The target is a DUF1569 domain-containing protein from Bacteroidota, and the sequence used may be just one domain of it.

Target sequence: MERKDLYDEATFEEIVARIHQLTAASTPEWGQMSVAQMLAHAAEVQDVMNGKPLKGTPFLFRLIGPLIKRLVVDTKPYKRNLRTHPQYKMTDSEDFETQKDRLSDSIRSFRALGKSELKHPIFGRLSAEERGWAAFKHLNHHLSQFGV

Its binding site spans helices and loops, mixing hydrophobic side chains with histidines, lysines and an arginine. The binder is a helical miniprotein of 66 residues.

Starting binder: LNRIIALILIRYVEREIKKESAAGDSEKSKEEIEVLKSLLPLLQEVLENGDDPFESLALFFFGVDN

The predicted pose of the binder on its target:
Amino acid sequence: MERKDLYDEATFEEIVARIHQLTAASTPEWGQMSVAQMLAHAAEVQDVMNGKPLKGTPFLFRLIGPLIKRLVVDTKPYKRNLRTHPQYKMTDSEDFETQKDRLSDSIRSFRALGKSELKHPIFGRLSAEERGWAAFKHLNHHLSQFGV
Amino acid sequence: LNRIIALILIRYVEREIKKESAAGDSEKSKEEIEVLKSLLPLLQEVLENGDDPFESLALFFFGVDN
Repeated sequence: MERKDLYDEATFEEIVARIHQLTAASTPEWGQMSVAQMLAHAAEVQDVMNGKPLKGTPFLFRLIGPLIKRLVVDTKPYKRNLRTHPQYKMTDSEDFETQKDRLSDSIRSFRALGKSELKHPIFGRLSAEERGWAAFKHLNHHLSQFGV
Repeated sequence: LNRIIALILIRYVEREIKKESAAGDSEKSKEEIEVLKSLLPLLQEVLENGDDPFESLALFFFGVDN
């Protein structure tokens, strides 16, 4: 897939516009999440990219994480219907407007942090290019999941 | 090779669950056990399908969920 960078202004505006196409009634093309759950999930993933801790991570996986980071920053589309870390799994009912605002705020915080040295709890140091692409790739995956 | 790595990881995860369960009921241990238990069905699917276990782990921890 084409690389895009969430730090890039045009790419950011694209993502914001796609988020604003969602409604509380939006339905997924695959998977089990409601639109509000997807927004909460995306916001949590973005928060961790912004520096939020990832709970309960076993030591071995913290050691191998930096070695496998290329597998999240490559150009291959993500697979669908994957299992994820429990912190990212949204099983409760969520408020659509609250979680849309939460995601939007997390993206703006990400962009405000810019090229500062951020470490992912598992993958360690990511360059600004790697972070900008990974953030876009994840958002693109879930926005596409909801038809936008 | 993918299936062999998946088997090794399954046995590691099972051993860590047993170890953390025996260590008591701290909040940290409960959080680790929850993650470890979530990894078992992932790794079992990787084993059955012959998927790349490292790709599956990377996506699990990054947060690619449907």

All structures and outcomes here are computed, and none has been checked by experiment. Each step makes one change to the parent, meaning the best binder so far.

## Step 1: Ala58

What does the bulkier p.Ala58Phe do in the binder's third helix? It is predicted to impair binding. Alanine sits against target Ile68, Leu71 and Phe123, whereas the ring trades Ile68 for Val72. Binder Phe62 loses its own contact with Val72, and binder Glu55 its salt bridge to target Lys79, suggesting that the ring crowds its neighbours.

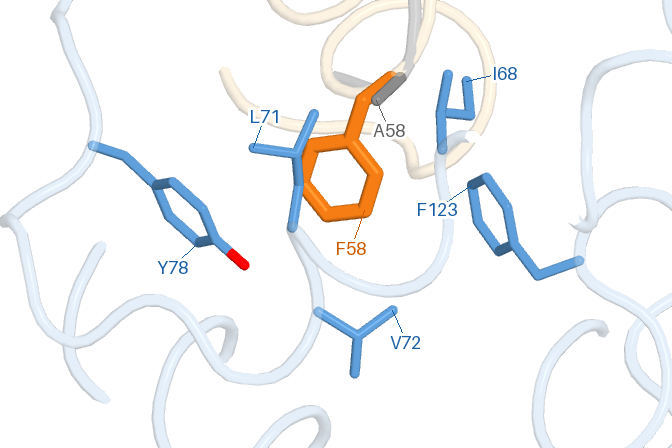
The change p.Ala58Phe, with the old side chain gray, the new one orange and target residues, including Ile68, Val72 and Phe123, blue. The close-ups each come from a single predicted structure, whose polar contacts are dashed; a bond that most other predictions lack is treated as absent in the text.

## Step 2: Glu45

Does shortening an acid in the second helix, p.Glu45Asp, matter? The design ranks about the same, so the parent stays. Aspartate gives up glutamate's packing against target Arg83 but keeps the salt bridge, which seems to be the useful part.

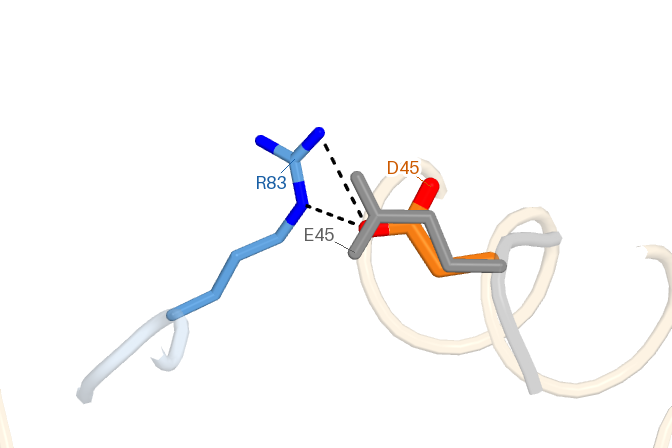
The change p.Glu45Asp beside target Arg83.

## Step 3: Asp65

How does p.Asp65Ser fare in the binder's tail? Predicted affinity hardly moves, and aspartate stays. Serine settles against target His41 and Thr84, which aspartate only grazes, and the backbone of binder Asn66 gains hydrogen bonds to target Leu82 and Gln145. The added contacts bring no evident benefit.

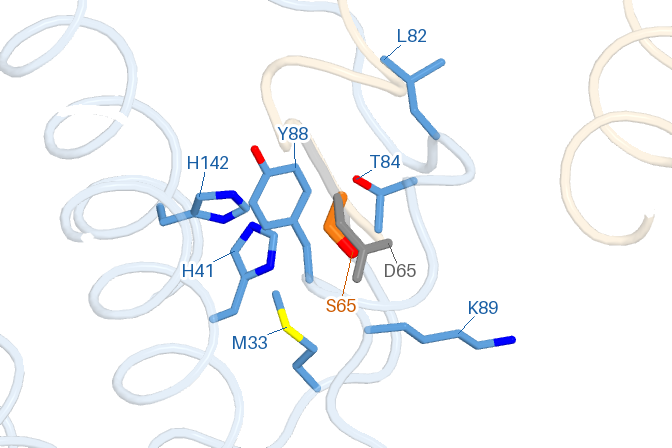
The change p.Asp65Ser with target His41, Leu82 and Thr84.

## Step 4: Tyr12

What follows when p.Tyr12Glu swaps a ring for an acid in the first helix? The design ranks better and becomes the parent. Tyrosine lies against target Leu60 and Phe61, while glutamate scarcely reaches Leu60. Elsewhere, binder Asp51 gains a salt bridge to target Lys79. The benefit may be indirect, since the local contacts do not explain it.

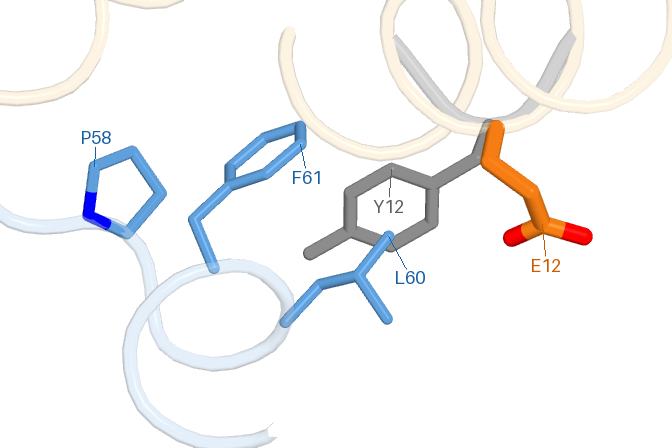
The change p.Tyr12Glu near target Pro58, Leu60 and Phe61.

## Step 5: Phe61

How does p.Phe61Leu affect the binder's third helix? Predicted affinity is far lower. The binder's ring touches target Pro58, Phe61, His85 and Ile122. Leucine keeps the backbone hydrogen bond to target Tyr88 but loses Pro58 and His85, so this pocket appears to need the breadth of a ring as well as hydrophobicity.

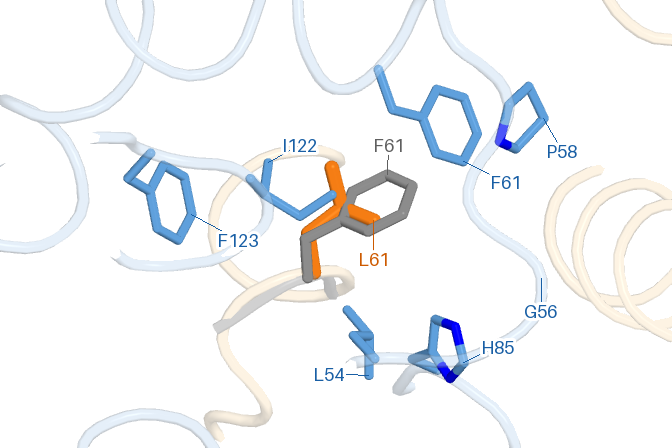
The change p.Phe61Leu among target Pro58, Phe61, His85 and Ile122.

## Step 6: Glu45

What happens when p.Glu45Ser removes the charge in the second helix? The design ranks worse. Glutamate pairs with target Arg83, but serine finds no lasting partner. Together with the tolerated aspartate, this points to the negative charge as what counts.

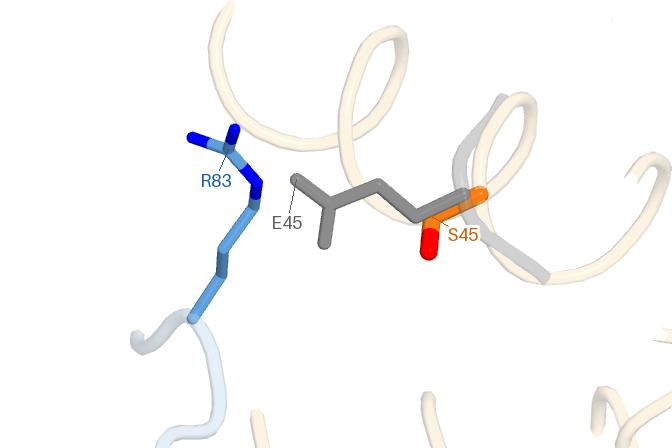
The change p.Glu45Ser beside target Arg83.

## Step 7: Asp65

Does p.Asp65Ala make a difference in the tail? The ranking is essentially unchanged, and the parent stays. Both aspartate, in this parent, and alanine rest against target His41 and Thr84, so the charge here seems dispensable.

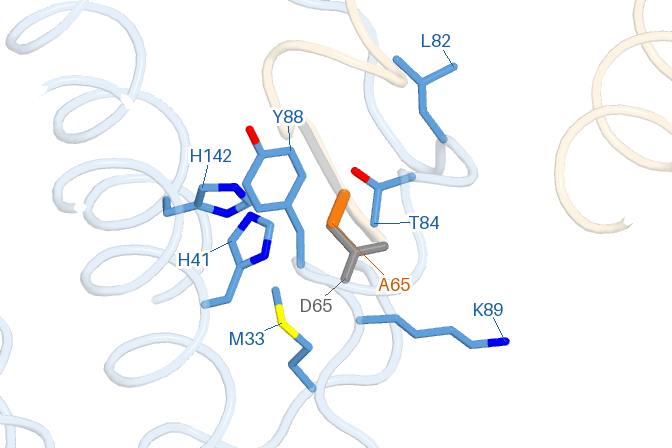
The change p.Asp65Ala with target His41 and Thr84.

## Step 8: Phe62

What does p.Phe62Val do at the end of the third helix? It is predicted to impair binding severely. Phenylalanine fills a pocket lined by target Met49, Val72, Tyr78, Phe123, Ala134 and His138. Valine reaches only Val72 and Phe123, probably leaving much of that space empty. The salt bridge from binder Asp51 to target Lys79 also disappears.

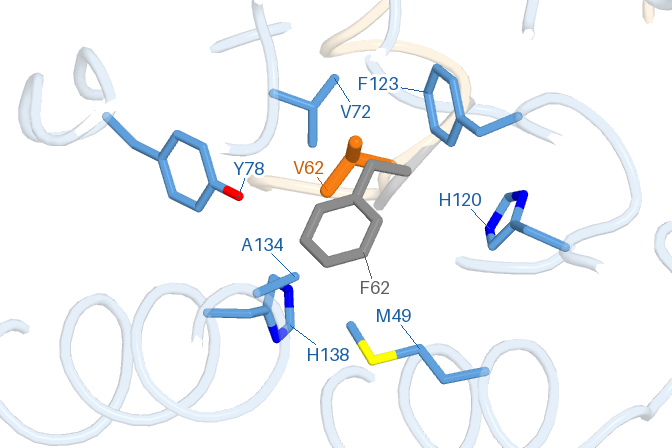
The change p.Phe62Val among target Met49, Val72, Tyr78, Phe123 and His138.

## Step 9: Phe62

How does the same pocket respond to p.Phe62Tyr? Predicted affinity holds about level, and phenylalanine stays. Tyrosine preserves the ring's contacts, adds target Val45 and forms a hydrogen bond to the backbone of target Ala134. That bond may only repay the cost of burying a hydroxyl group.

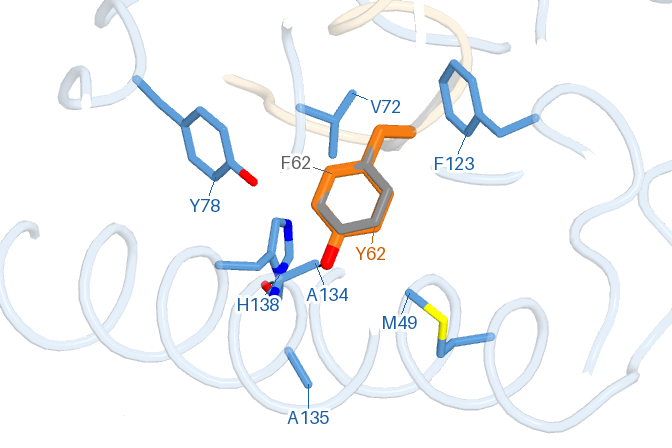
The change p.Phe62Tyr among target Met49, Tyr78, Ala134 and His138.

## Step 10: Asp65

What if p.Asp65Gly removes this tail side chain altogether? The change is predicted to improve binding and is carried forward alongside Glu12. Aspartate leans on target His41 and Thr84, while glycine only skims these and target Leu82, His141 and His142. Since serine and alanine make little difference, glycine's backbone freedom is a likelier reason than loss of charge.

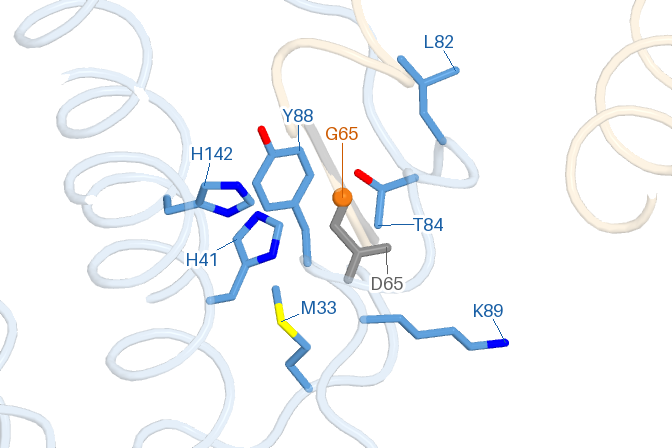
The change p.Asp65Gly with target His41, Leu82, Thr84 and His142.

## Step 11: Glu45

How does p.Glu45Asp behave in this new parent? It again ranks about the same and is not kept. As before, the packing against target Arg83 goes while the salt bridge survives.

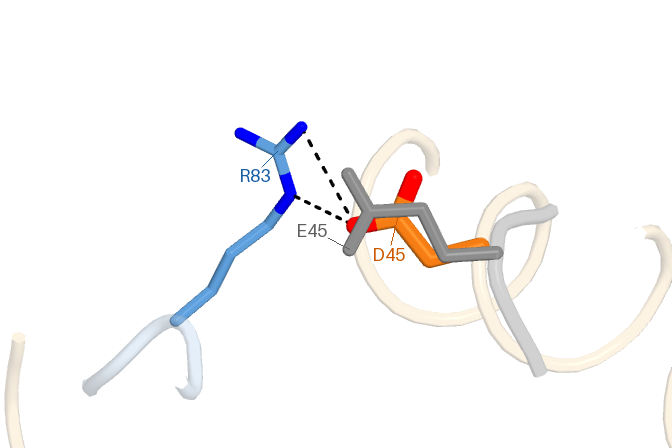
The change p.Glu45Asp next to target Arg83.

## Step 12: Phe60

What comes of p.Phe60Ser in the third helix? Predicted affinity is lower. Phenylalanine lies along target Thr84 and His85, with backbone hydrogen bonds to both. Serine still touches Thr84 and bonds to the His85 backbone, but loses the other interactions. The second helix also sheds contacts with target Gly56, Pro58 and Pro86, so the ring may help seat that helix.

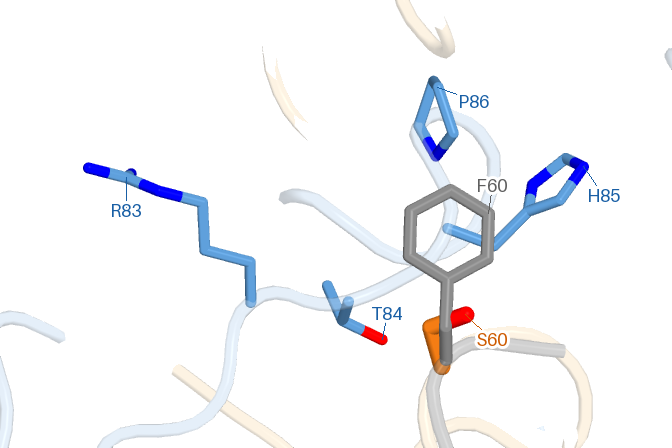
The change p.Phe60Ser along target Arg83, Thr84, His85 and Pro86.

## Step 13: Phe54

How does a charged side chain, p.Phe54Arg, fare early in the third helix? The design ranks worse. Phenylalanine covers target Ile64 and Ile68, and arginine retains only Ile68. Although binder Glu55 gains a salt bridge to target Lys79, the isoleucines presumably suit a nonpolar partner better.

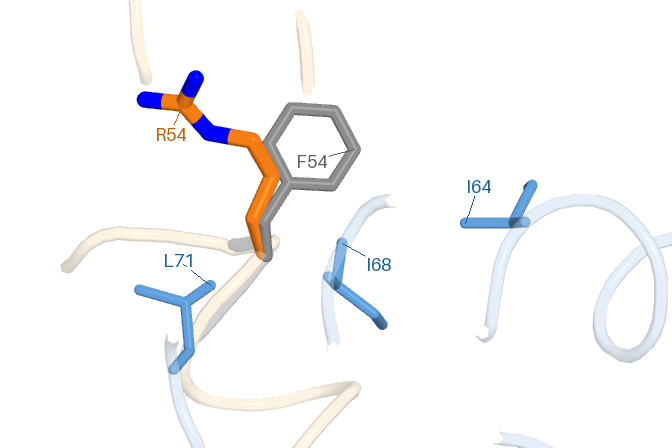
The change p.Phe54Arg beside target Ile64, Ile68 and Leu71.

## Step 14: Glu31

What does a charge reversal in the second helix, p.Glu31Lys, bring? It is predicted to impair binding. Glutamate rests against target Lys55, whereas lysine loses that contact and merely brushes target Gly56. Repulsion between like charges is plausible, though the parent shows no salt bridge here.

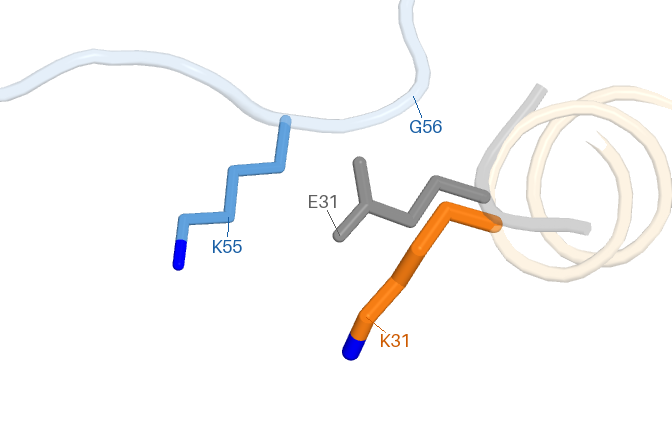
The change p.Glu31Lys near target Lys55 and Gly56.

## Step 15: Phe61

How does the branched side chain of p.Phe61Ile compare with the binder's ring? It ranks worse. Isoleucine keeps target Phe61 and Ile122 and adds Phe123, but loses Pro58, His85 and the backbone hydrogen bond to Tyr88. Like leucine, it seems unable to span the pocket.

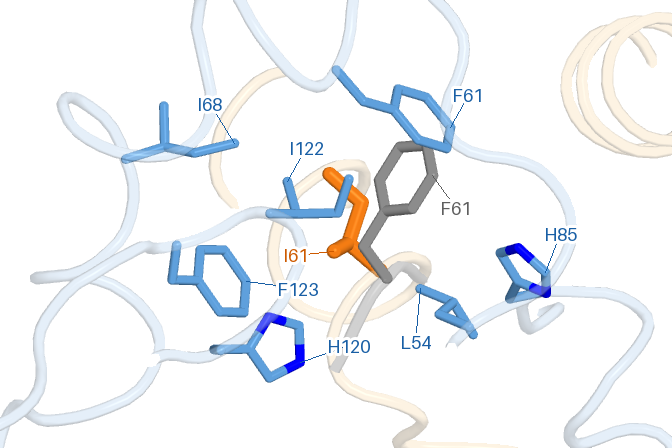
The change p.Phe61Ile among target Phe61, His85, Ile122 and Phe123.

## Step 16: Gly65

What happens when p.Gly65Leu puts a hydrophobic side chain in the tail? Predicted affinity is much lower. Leucine presses against target Met33, His41, Leu82 and Thr84, where glycine makes little contact. Meanwhile, binder Leu59, Phe61 and Phe62 lose target Leu82, Pro58 and Tyr78, respectively. Bulk in the tail may therefore shift the third helix out of its preferred seat.

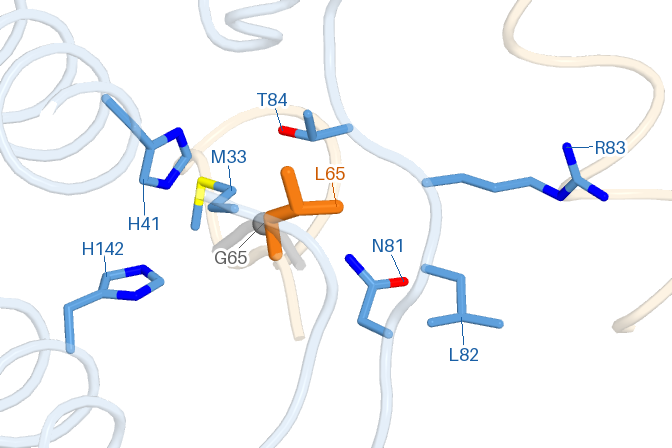
The change p.Gly65Leu with target Met33, His41, Leu82 and Thr84.

## The final design

The best design carries p.Tyr12Glu and p.Asp65Gly. It ranks far better than the start, and its interface is predicted with confidence.

Final binder: LNRIIALILIREVEREIKKESAAGDSEKSKEEIEVLKSLLPLLQEVLENGDDPFESLALFFFGVGN

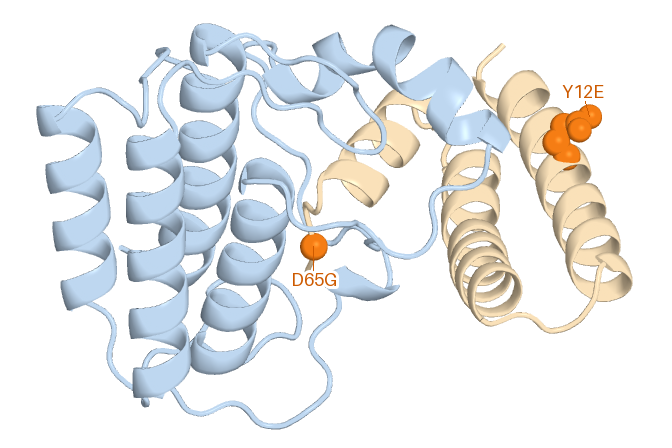
The whole final complex, with the target pale blue, the binder pale orange and the changed positions, Glu12 and Gly65, as orange spheres.

## What this target wants

The predictions favor a binder anchored by aromatic rings on its third helix. Binder position 62 suits phenylalanine or tyrosine in the pocket around target Met49, Tyr78 and His138, and position 61 favors phenylalanine reaching target Pro58 and His85. Binder Phe60 follows target Thr84 and His85, while binder Phe54 covers target Ile64 and Ile68. Amid these rings, position 58 does better as alanine than as phenylalanine.

Around that core, the predictions favor acids on the binder: glutamate or aspartate at 45 facing target Arg83, glutamate at 31 beside target Lys55 and, for less clear reasons, glutamate over tyrosine at 12. In the tail, glycine is preferred at 65. The changes to avoid are replacing the anchoring rings with aliphatic, small polar or charged side chains, removing the charge at 45, reversing it at 31, and adding bulk at 58 or 65, even where that creates new contacts.